A lysine stands out on the surface that this binder was designed to cover: long and positively charged, it rises at the edge of an otherwise greasy groove between helices. It belongs to the small ribosomal subunit protein uS15 from bacteria, a protein that binds ribosomal RNA. The binder is a nanobody.

The target sequence was: MLTQKAKEKVIEQHKIHETDSGSSEVQVALLSEEILRLISHLKKHPKDFSSKRGLLRQVAKRRTLLAYLKHESPKRYVALAKKLGIKAA

The starting nanobody, the first parent sequence, was: QVQLQESGGGLVQPGGSLTLSCAASGYTDPAVVDGWFRQAPGKENEGVAAIYDADGSTTYADSVKGRFTISRDNAKDTVYLRMNSLKPEDTAIYYCASLGYRRKSGIVYMYWGQGTQVTVSS

Co-folded model of the target and the binder:
Amino acid sequence: MLTQKAKEKVIEQHKIHETDSGSSEVQVALLSEEILRLISHLKKHPKDFSSKRGLLRQVAKRRTLLAYLKHESPKRYVALAKKLGIKAA
Amino acid sequence: QVQLQESGGGLVQPGGSLTLSCAASGYTDPAVVDGWFRQAPGKENEGVAAIYDADGSTTYADSVKGRFTISRDNAKDTVYLRMNSLKPEDTAIYYCASLGYRRKSGIVYMYWGQGTQVTVSS
């Protein structure tokens, strides 16, 4: 899991406004950092089956939030996808 | 540009079997994980099965373990999901996904298919 300091940095980078710590953008950004951490971890520890299951769970959760955001606000979705470097999928 | 296309969905009776296919084209970077995900109406997206590039190992959701098998044919760039002993609760849109990682930028990239409907009903 991300440290508290790492979480605070991600929240600050993706805020819509000063008090925003729970928006879809922030949640997707936190999930994206955790997914990256798990991928890097699994390259070094490919037999960590608990982390493999965790990766599937986080990917499913991120897809759900991205679909919700795309439905609610296509403009916010496009902006977030560009900021995070998410490709056409 | 990577494209994923699912096929093999349909209507089947409880206890029946289906095999889903996910054909991939246009890869420029190797994937780390290929997987199947599903979403039933009103439910969250659920990871169903995955196959890992590094060691060929597989992982399954508890709800499908023993009934579903993921496999990959590297010669055809195709991933399969063999589904046996299907239950009404397996009814969902099934999506294949390919997950990779671009080392220099640290960007996680994902490609998703458009989905194929599986309906298990008497």

Numbering is sequential along each chain, not an antibody scheme. The lysine is the target's Lys52. Around it lay Ile35, Leu36, Ile39, Leu55, Leu56 and Val59, with further positive charge from Arg53, Arg62 and Arg63. In the starting model, the binder's second loop (CDR2) met Lys52 through Tyr52, Asp55 and Ser57, its third loop (CDR3) covered the hydrophobic helices, and framework residues Phe37, Asn45, Tyr95 and Trp112 lined the side near Val59 and Arg63. Every structure and outcome below is a model's computed opinion of the interface; none was measured at the bench.

## Step 1: Tyr52Asp, Asp55Ala, Leu99Trp

Following Tyr52Asp, Asp55Ala and Leu99Trp, the target was predicted to be bound worse than by the parent sequence, which was kept. In CDR2, Tyr52 had packed against the target's Lys52 and hydrogen-bonded to its backbone, while Asp55 formed a salt bridge with it. In CDR3, Leu99 had packed on Ile39 and Leu55. The variant could not be placed reliably, so its new contacts are unknown. Losing the salt bridge may have contributed, but the three mutations cannot be separated.

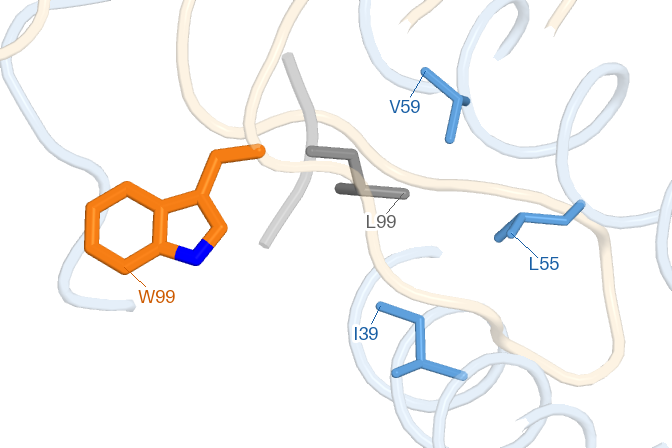
Leu99Trp near the target's Ile39, Leu55 and Val59, with the old side chain in gray, the new one in orange and the target in blue. Throughout, dashed lines are the polar contacts of just the one model drawn; the text goes by what most predictions agree on, which may be fewer bonds.

## Step 2: Met110Gln

Once Met110Gln was made, the interaction with the target was predicted to be undermined, and the parent sequence stood. Met110, late in CDR3, had packed on the target's Val59. No dependable position was predicted for Gln110. A plausible reason is polarity: an amide is a poorer partner for valine than methionine's greasy chain.

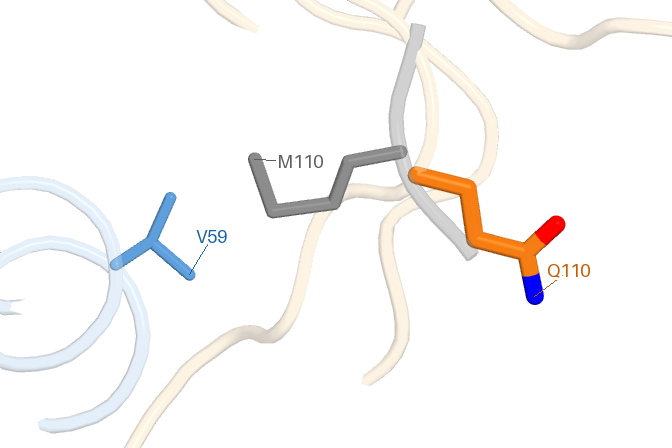
Met110Gln beside the target's Val59.

## Step 3: Leu99Arg, Met110Ser

It was through Leu99Arg and Met110Ser that the binder was modified, and its predicted affinity for the target fell; neither mutation was kept. Leu99 had packed on the target's Ile39 and Leu55, and Met110 on Val59. The modelled complex was again too uncertain to read. Both mutations replaced hydrophobic side chains with polar ones at a hydrophobic surface, which probably hurt, though their shares are unknown.

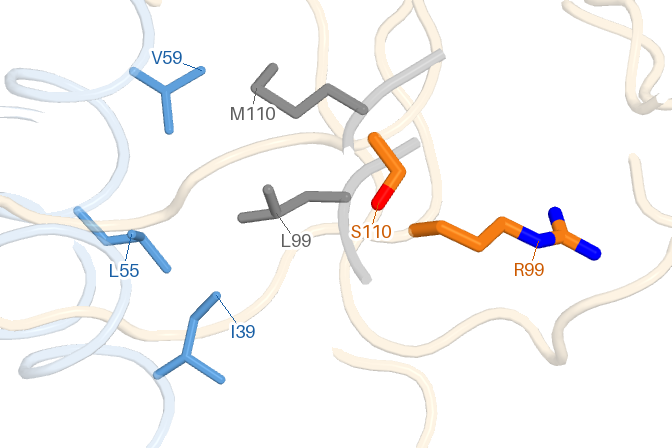
Leu99Arg and Met110Ser near the target's Ile39, Leu55 and Val59.

## Step 4: Tyr52Asn

Given Tyr52Asn, the variant was expected to fall short of the parent sequence in binding the target, and Tyr52 was retained. This CDR2 tyrosine had packed on the target's Lys52 and hydrogen-bonded to its backbone. The pose of Asn52 was not trustworthy. Asparagine is polar but small and lacks an aromatic ring, so lost packing surface is the likely cause.

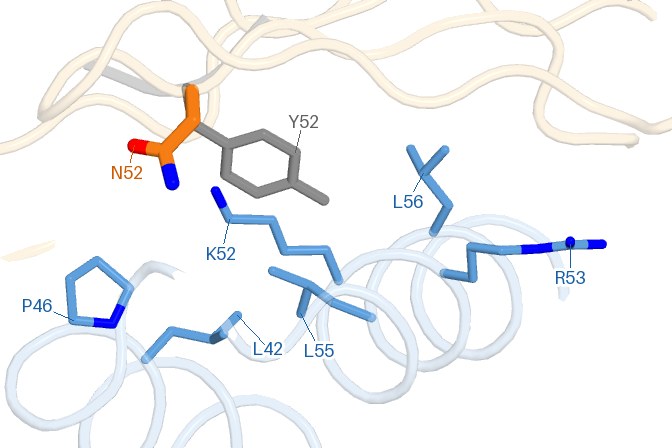
Tyr52Asn near the target's Lys52, Leu42 and Leu55.

## Step 5: Tyr52Ala, Ser57Glu, Leu99Asn

Due to Tyr52Ala, Ser57Glu and Leu99Asn, the interaction was predicted to be undermined, and the parent sequence remained in place. Tyr52 and Ser57, both in CDR2, had each hydrogen-bonded to the target's Lys52, Tyr52 through that residue's backbone; Leu99 had packed on Ile39 and Leu55. The variant's contacts could not be assigned. Removing the bulk of Tyr52 was a probable cost, but the step does not isolate it.

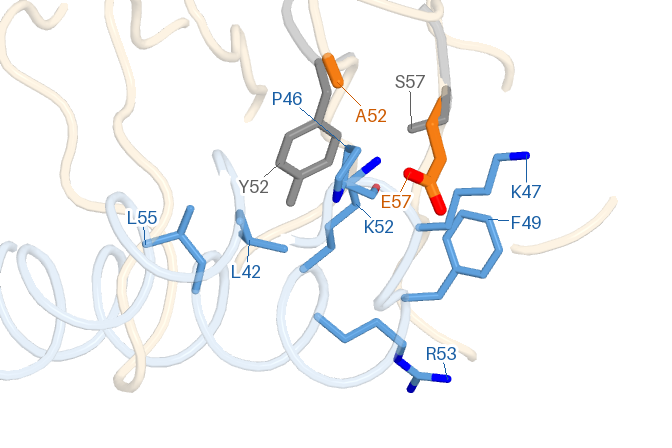
Tyr52Ala and Ser57Glu around the target's Lys52 and Arg53.

## Step 6: Tyr52Arg, Gly100Gln, Ile107Val

Following Tyr52Arg, Gly100Gln and Ile107Val, the target was predicted to be bound worse than by the parent sequence, which was not altered. Tyr52 had held the target's Lys52. In CDR3, Ile107 had packed on Gly85, while Gly100 had no steady contact. The new arrangement was unresolved. Arginine would bring positive charge towards a lysine, a likely repulsion, although the other two mutations may also have mattered.

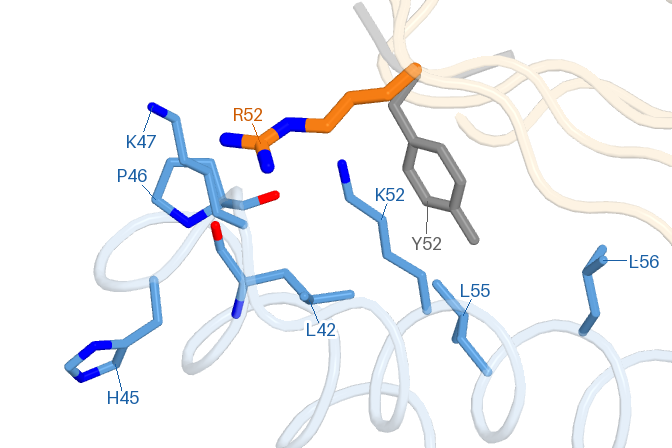
Tyr52Arg near the target's Lys52, Pro46 and Leu55.

## Step 7: Tyr52Glu

Once Tyr52Glu was made, the interaction with the target was predicted to be undermined, and the tyrosine stayed. Tyr52 had packed on the target's Lys52 and hydrogen-bonded to its backbone; where Glu52 would sit was unclear. An acid might have seemed well matched to lysine, so the result suggests that opposite charge did not make up for the lost aromatic ring.

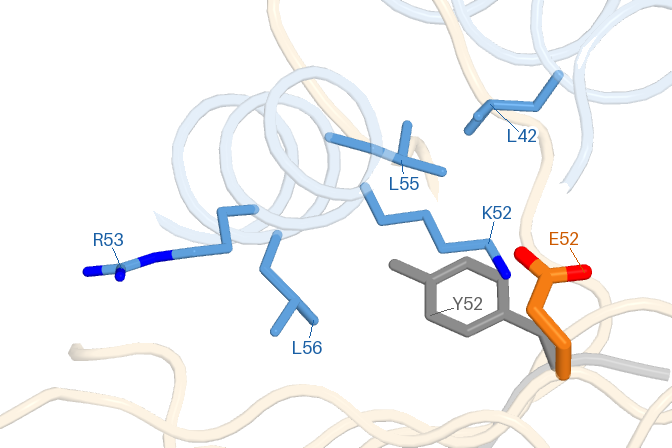
Tyr52Glu near the target's Lys52, Arg53 and Leu55.

## Step 8: Ala50Leu, Tyr52Arg, Arg102Gln

It was through Ala50Leu, Tyr52Arg and Arg102Gln that the binder was modified, and its predicted affinity for the target fell; all three were dropped. Ala50, in CDR2, had packed on the target's Leu56, and Tyr52 on Lys52. Arg102, in CDR3, had no steady contact. No reliable pose emerged. Like charge between Arg52 and the target's Lys52 again offers a reason, but not a proven one.

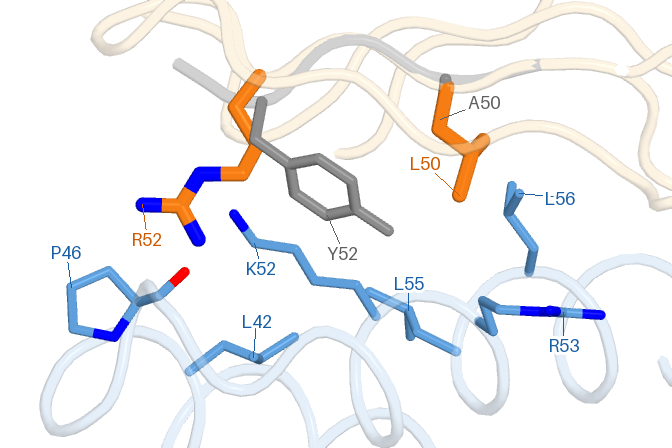
Ala50Leu and Tyr52Arg near the target's Lys52, Leu55 and Leu56.

## Step 9: Val108Leu

Given Val108Leu, the variant was expected to surpass the parent sequence in binding the target, and it became the new parent. Val108, in CDR3, had packed on the target's Ile35, Leu36 and Ile39. Leu108 packed on Ser32 and Ile35 instead. The longer side chain probably reached further along the helix while staying hydrophobic, though the contact list itself did not grow.

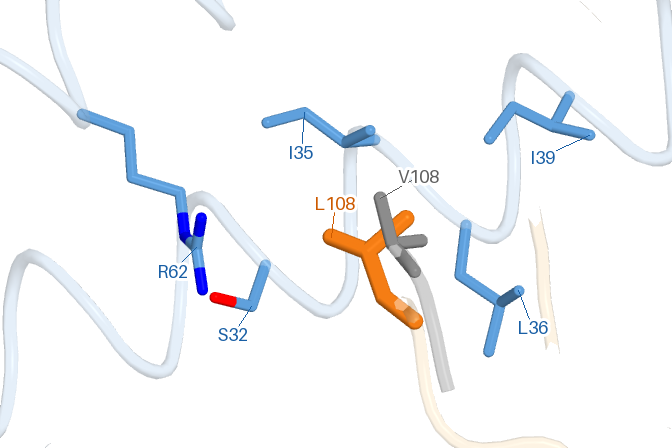
Val108Leu against the target's Ser32, Ile35, Leu36 and Ile39.

## Step 10: Val33Ala, Tyr52Met

Due to Val33Ala and Tyr52Met, the interaction was predicted to be undermined, so the parent sequence, with Leu108, was kept. Tyr52 had packed on the target's Lys52 and Leu55 and hydrogen-bonded to the Lys52 backbone; Met52 only grazed Leu55. Val33, in the first loop (CDR1), had touched Leu55 lightly, and Ala33 did not. Asp55 also lost its salt bridge with Lys52, and Asn45 its packing on Arg63. Methionine is hydrophobic but not aromatic, which may explain the weaker hold on Lys52.

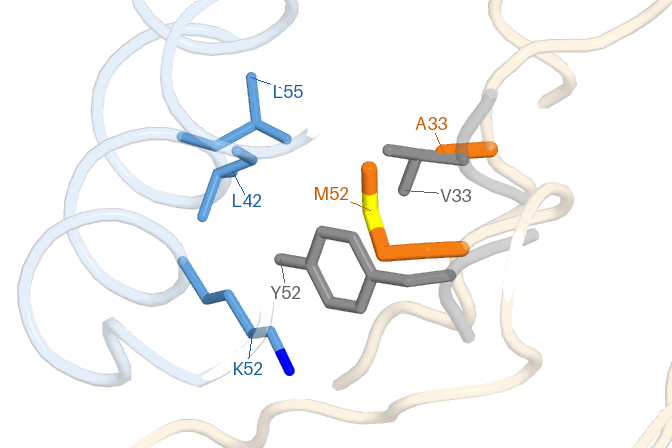
Val33Ala and Tyr52Met near the target's Leu42, Lys52 and Leu55.

## Step 11: Thr59Asp

Following Thr59Asp, the target was predicted to be bound better than by the parent sequence, and Asp59 was carried forward. Thr59, at the end of CDR2, had packed on the target's Arg53. Asp59 made only light contact with Lys52, Arg53 and Leu56, while the binder's Ala54 gained packing on Pro46. Negative charge near two basic residues may have helped, but no salt bridge was modelled.

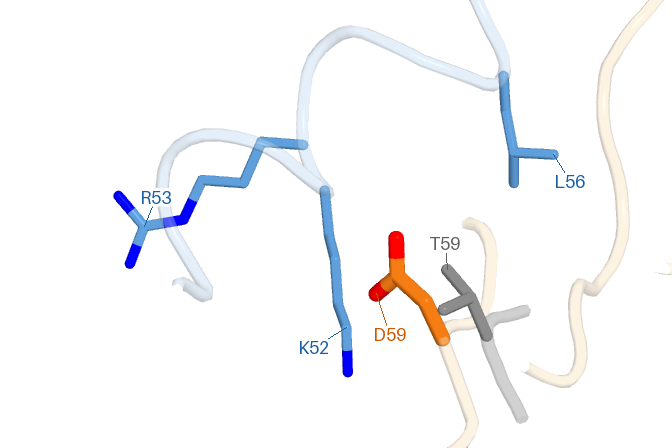
Thr59Asp near the target's Lys52, Arg53 and Leu56.

## Step 12: Asp59Thr, Leu99Tyr

Once Asp59Thr and Leu99Tyr were made, the interaction with the target was predicted to be strengthened, and both entered the parent sequence. Asp59 and Leu99 had made only slight contacts. Thr59, the starting residue restored, packed on the target's Lys52, and Tyr99 packed on Leu55 and Val59. Framework Asn45 gained hydrogen bonds to Arg63 and Thr64, while Ala50 lost Leu56. The larger, aromatic Tyr99 probably filled more of the hydrophobic surface, but the gain belongs to the pair.

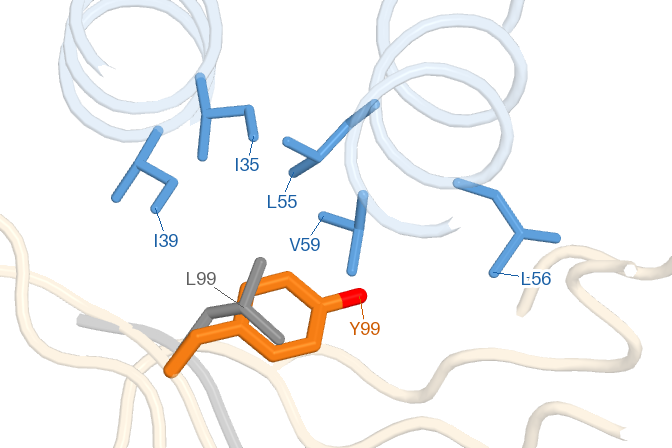
Leu99Tyr near the target's Ile39, Leu55 and Val59.

## Step 13: Tyr52Ile, Gly100Ser

It was through Tyr52Ile and Gly100Ser that the binder was modified, and its predicted affinity for the target fell sharply; the parent sequence was untouched. Tyr52 had packed on the target's Leu42, Lys52 and Leu55, with a hydrogen bond to the Lys52 backbone. Ile52 packed on Ile35, Val59 and Arg62 in a different overall pose. Gly100 lost a slight contact with Ile39. Isoleucine lacks the ring and hydroxyl that had engaged Lys52, a likely factor in the shift.

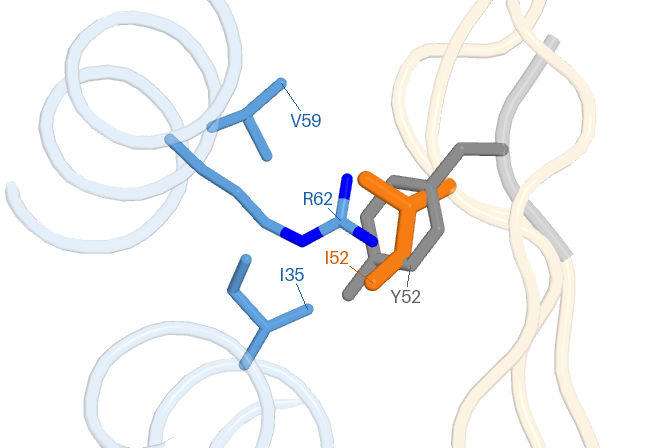
Tyr52Ile near the target's Ile35, Val59 and Arg62, with the old binder laid onto the new pose.

## Step 14: Tyr101Ser, Ile107Arg, Met110Ile

Given Tyr101Ser, Ile107Arg and Met110Ile, the variant was expected to surpass the parent sequence in binding the target, and it replaced that parent. All three lie in CDR3. Tyr101 had packed on the target's Leu36, Ile39 and Lys43 and hydrogen-bonded to Lys43; Ser101 only brushed Leu36. Ile107 had no steady contact, whereas the side chain of Arg107 hydrogen-bonded to the Lys83 backbone. Met110 had packed on Val59; Ile110 packed on Val59 and Arg62. Asp55 lost its salt bridge. The new contacts at 107 and 110 may have outweighed the losses, but no single mutation can be credited.

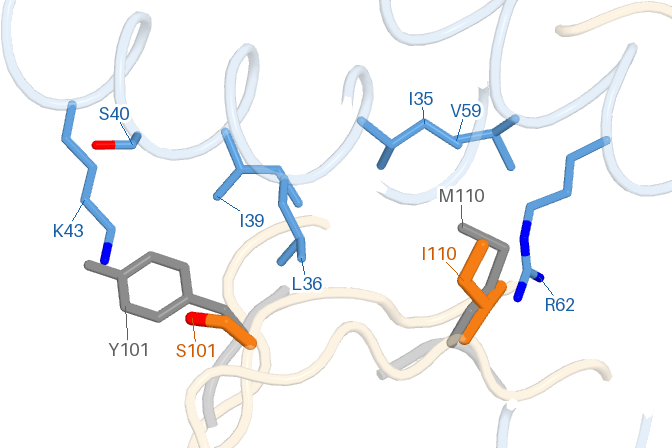
Tyr101Ser and Met110Ile near the target's Leu36, Lys43, Val59 and Arg62.

## Step 15: Val32Ala, Tyr52Phe

Due to Val32Ala and Tyr52Phe, the interaction was predicted to be essentially undisturbed, and the parent sequence was kept. Phe52 packed on the target's Leu42, Lys52 and Leu55, exactly as Tyr52 had. In CDR1, Val32 had lightly touched Ile39 and Lys43; Ala32 touched only Ile39. Asp55 regained its salt bridge with Lys52, while Ala50 and Thr59 lost Leu56. Keeping the aromatic ring probably preserved the contacts at 52.

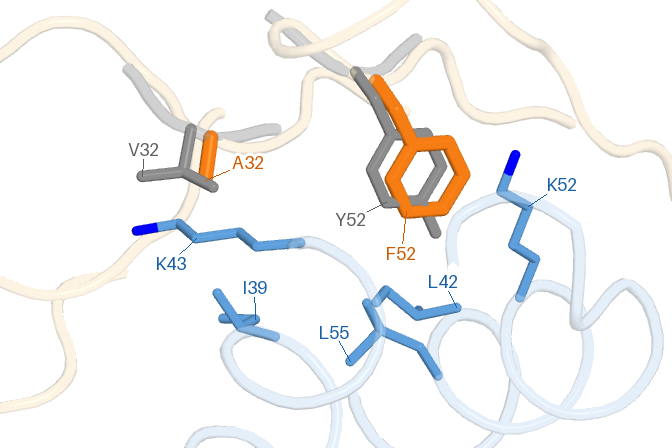
Val32Ala and Tyr52Phe near the target's Ile39, Lys43, Lys52 and Leu55.

## Step 16: Val32Ala

Following Val32Ala, the target was predicted to be bound about as well as by the parent sequence, which did not change. The faint contact of Val32 with the target's Lys43 disappeared, and that with Ile39 remained. Arg107 gained packing on Leu84, while Asn45 lost its backbone hydrogen bond to Thr64. With so little contact at stake, the smaller side chain plausibly cost little.

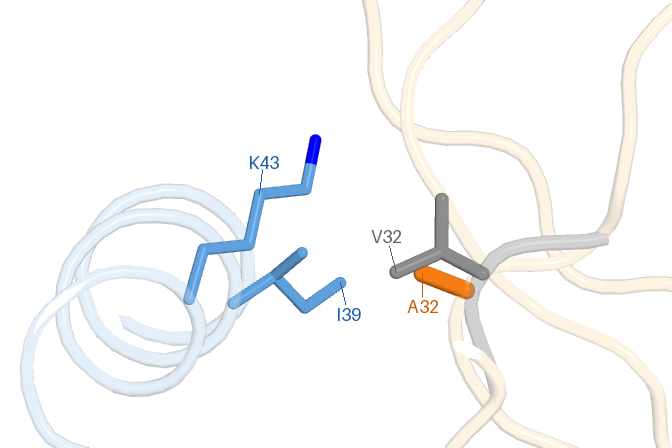
Val32Ala near the target's Ile39 and Lys43.

## Step 17: Tyr52Phe, Tyr109Phe

Once Tyr52Phe and Tyr109Phe were made, the interaction with the target was predicted to be preserved at about the parent's level, and neither was adopted. Phe52 kept the packing on the target's Leu42, Lys52 and Leu55. Position 109, in CDR3, had no steady contact before or after. Asp55 regained its salt bridge, while Ala50 and Thr59 lost Leu56. Both mutations removed only a hydroxyl, and neither hydroxyl had a listed hydrogen bond in the parent.

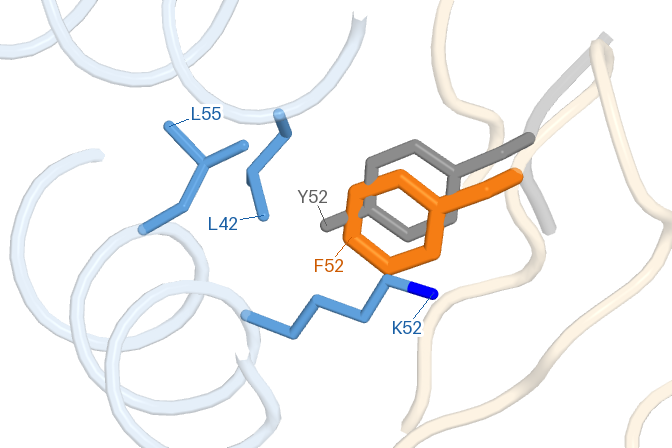
Tyr52Phe against the target's Leu42, Lys52 and Leu55.

## Step 18: Arg103Glu

It was through Arg103Glu that the binder was modified, and its predicted affinity for the target held about steady; Arg103 was kept. This CDR3 residue had no steady target contact, and neither did Glu103. Even a reversal of charge probably matters little when the side chain is out of reach.

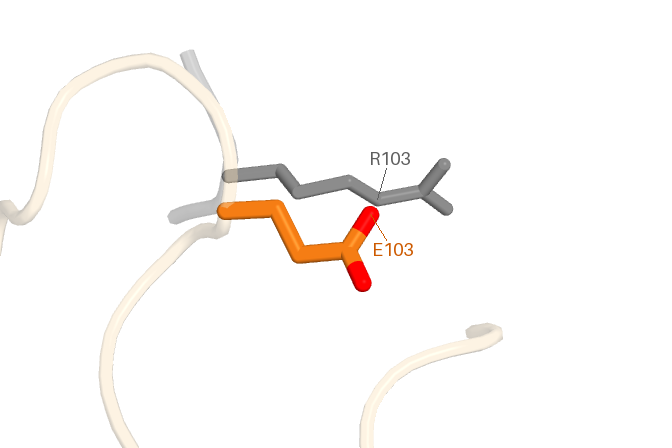
Arg103Glu, with no target residue close enough to be drawn.

## The final sequence

The best design was the one from step 14, predicted to be far better than the start, with a confidently modelled interface. It differed from the start by Leu99Tyr, Tyr101Ser, Ile107Arg, Val108Leu and Met110Ile.

The final sequence was: QVQLQESGGGLVQPGGSLTLSCAASGYTDPAVVDGWFRQAPGKENEGVAAIYDADGSTTYADSVKGRFTISRDNAKDTVYLRMNSLKPEDTAIYYCASYGSRRKSGRLYIYWGQGTQVTVSS

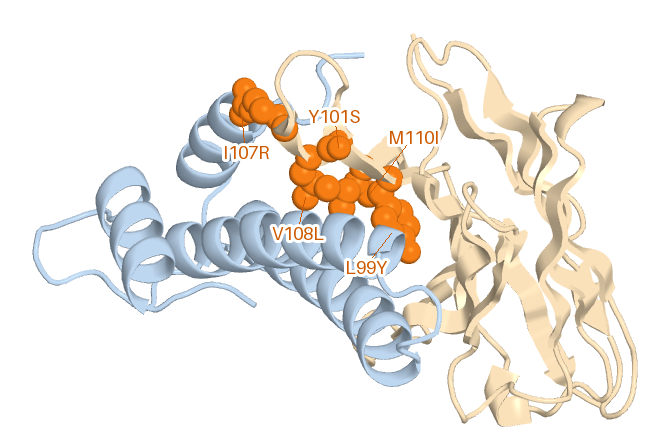
The whole final complex, with the target in pale blue, the binder in pale orange and the side chains changed from the start as orange spheres.

## What this target wants from a binder

The predictions favored an aromatic residue at binder position 52, lying against the target's Leu42, Lys52 and Leu55. Asparagine and glutamate each fell short there on their own; aspartate, alanine, arginine, methionine and isoleucine did so in company. Phenylalanine held level, though always alongside another mutation.

In CDR3, hydrophobic contact mattered most. Leucine was favored over valine at 108, against Ser32 and Ile35. Position 110 called for a hydrophobic side chain facing Val59: glutamine alone was worse, while isoleucine arrived within a successful trio. Tyrosine at 99 suited Leu55 and Val59, but its gain came with a second mutation. Arginine at 107 could reach the Lys83 backbone, again without isolated proof.

Framework residues Phe37, Asn45, Tyr95 and Trp112 supported the side near Val59, Arg63 and Thr64; they were never varied, so their importance is inferred from contacts alone. Position 59 accepted threonine or aspartate, and positions 32 and 103 tolerated change.

The predictions advised against trading the aromatic ring at 52 for charge, even negative charge facing lysine, and against polar side chains at 110. Arginine or asparagine at 99 also appeared only in weaker variants, though never alone. The salt bridge from Asp55 to Lys52 came and went without tracking the outcome, so it looked helpful at most, not essential.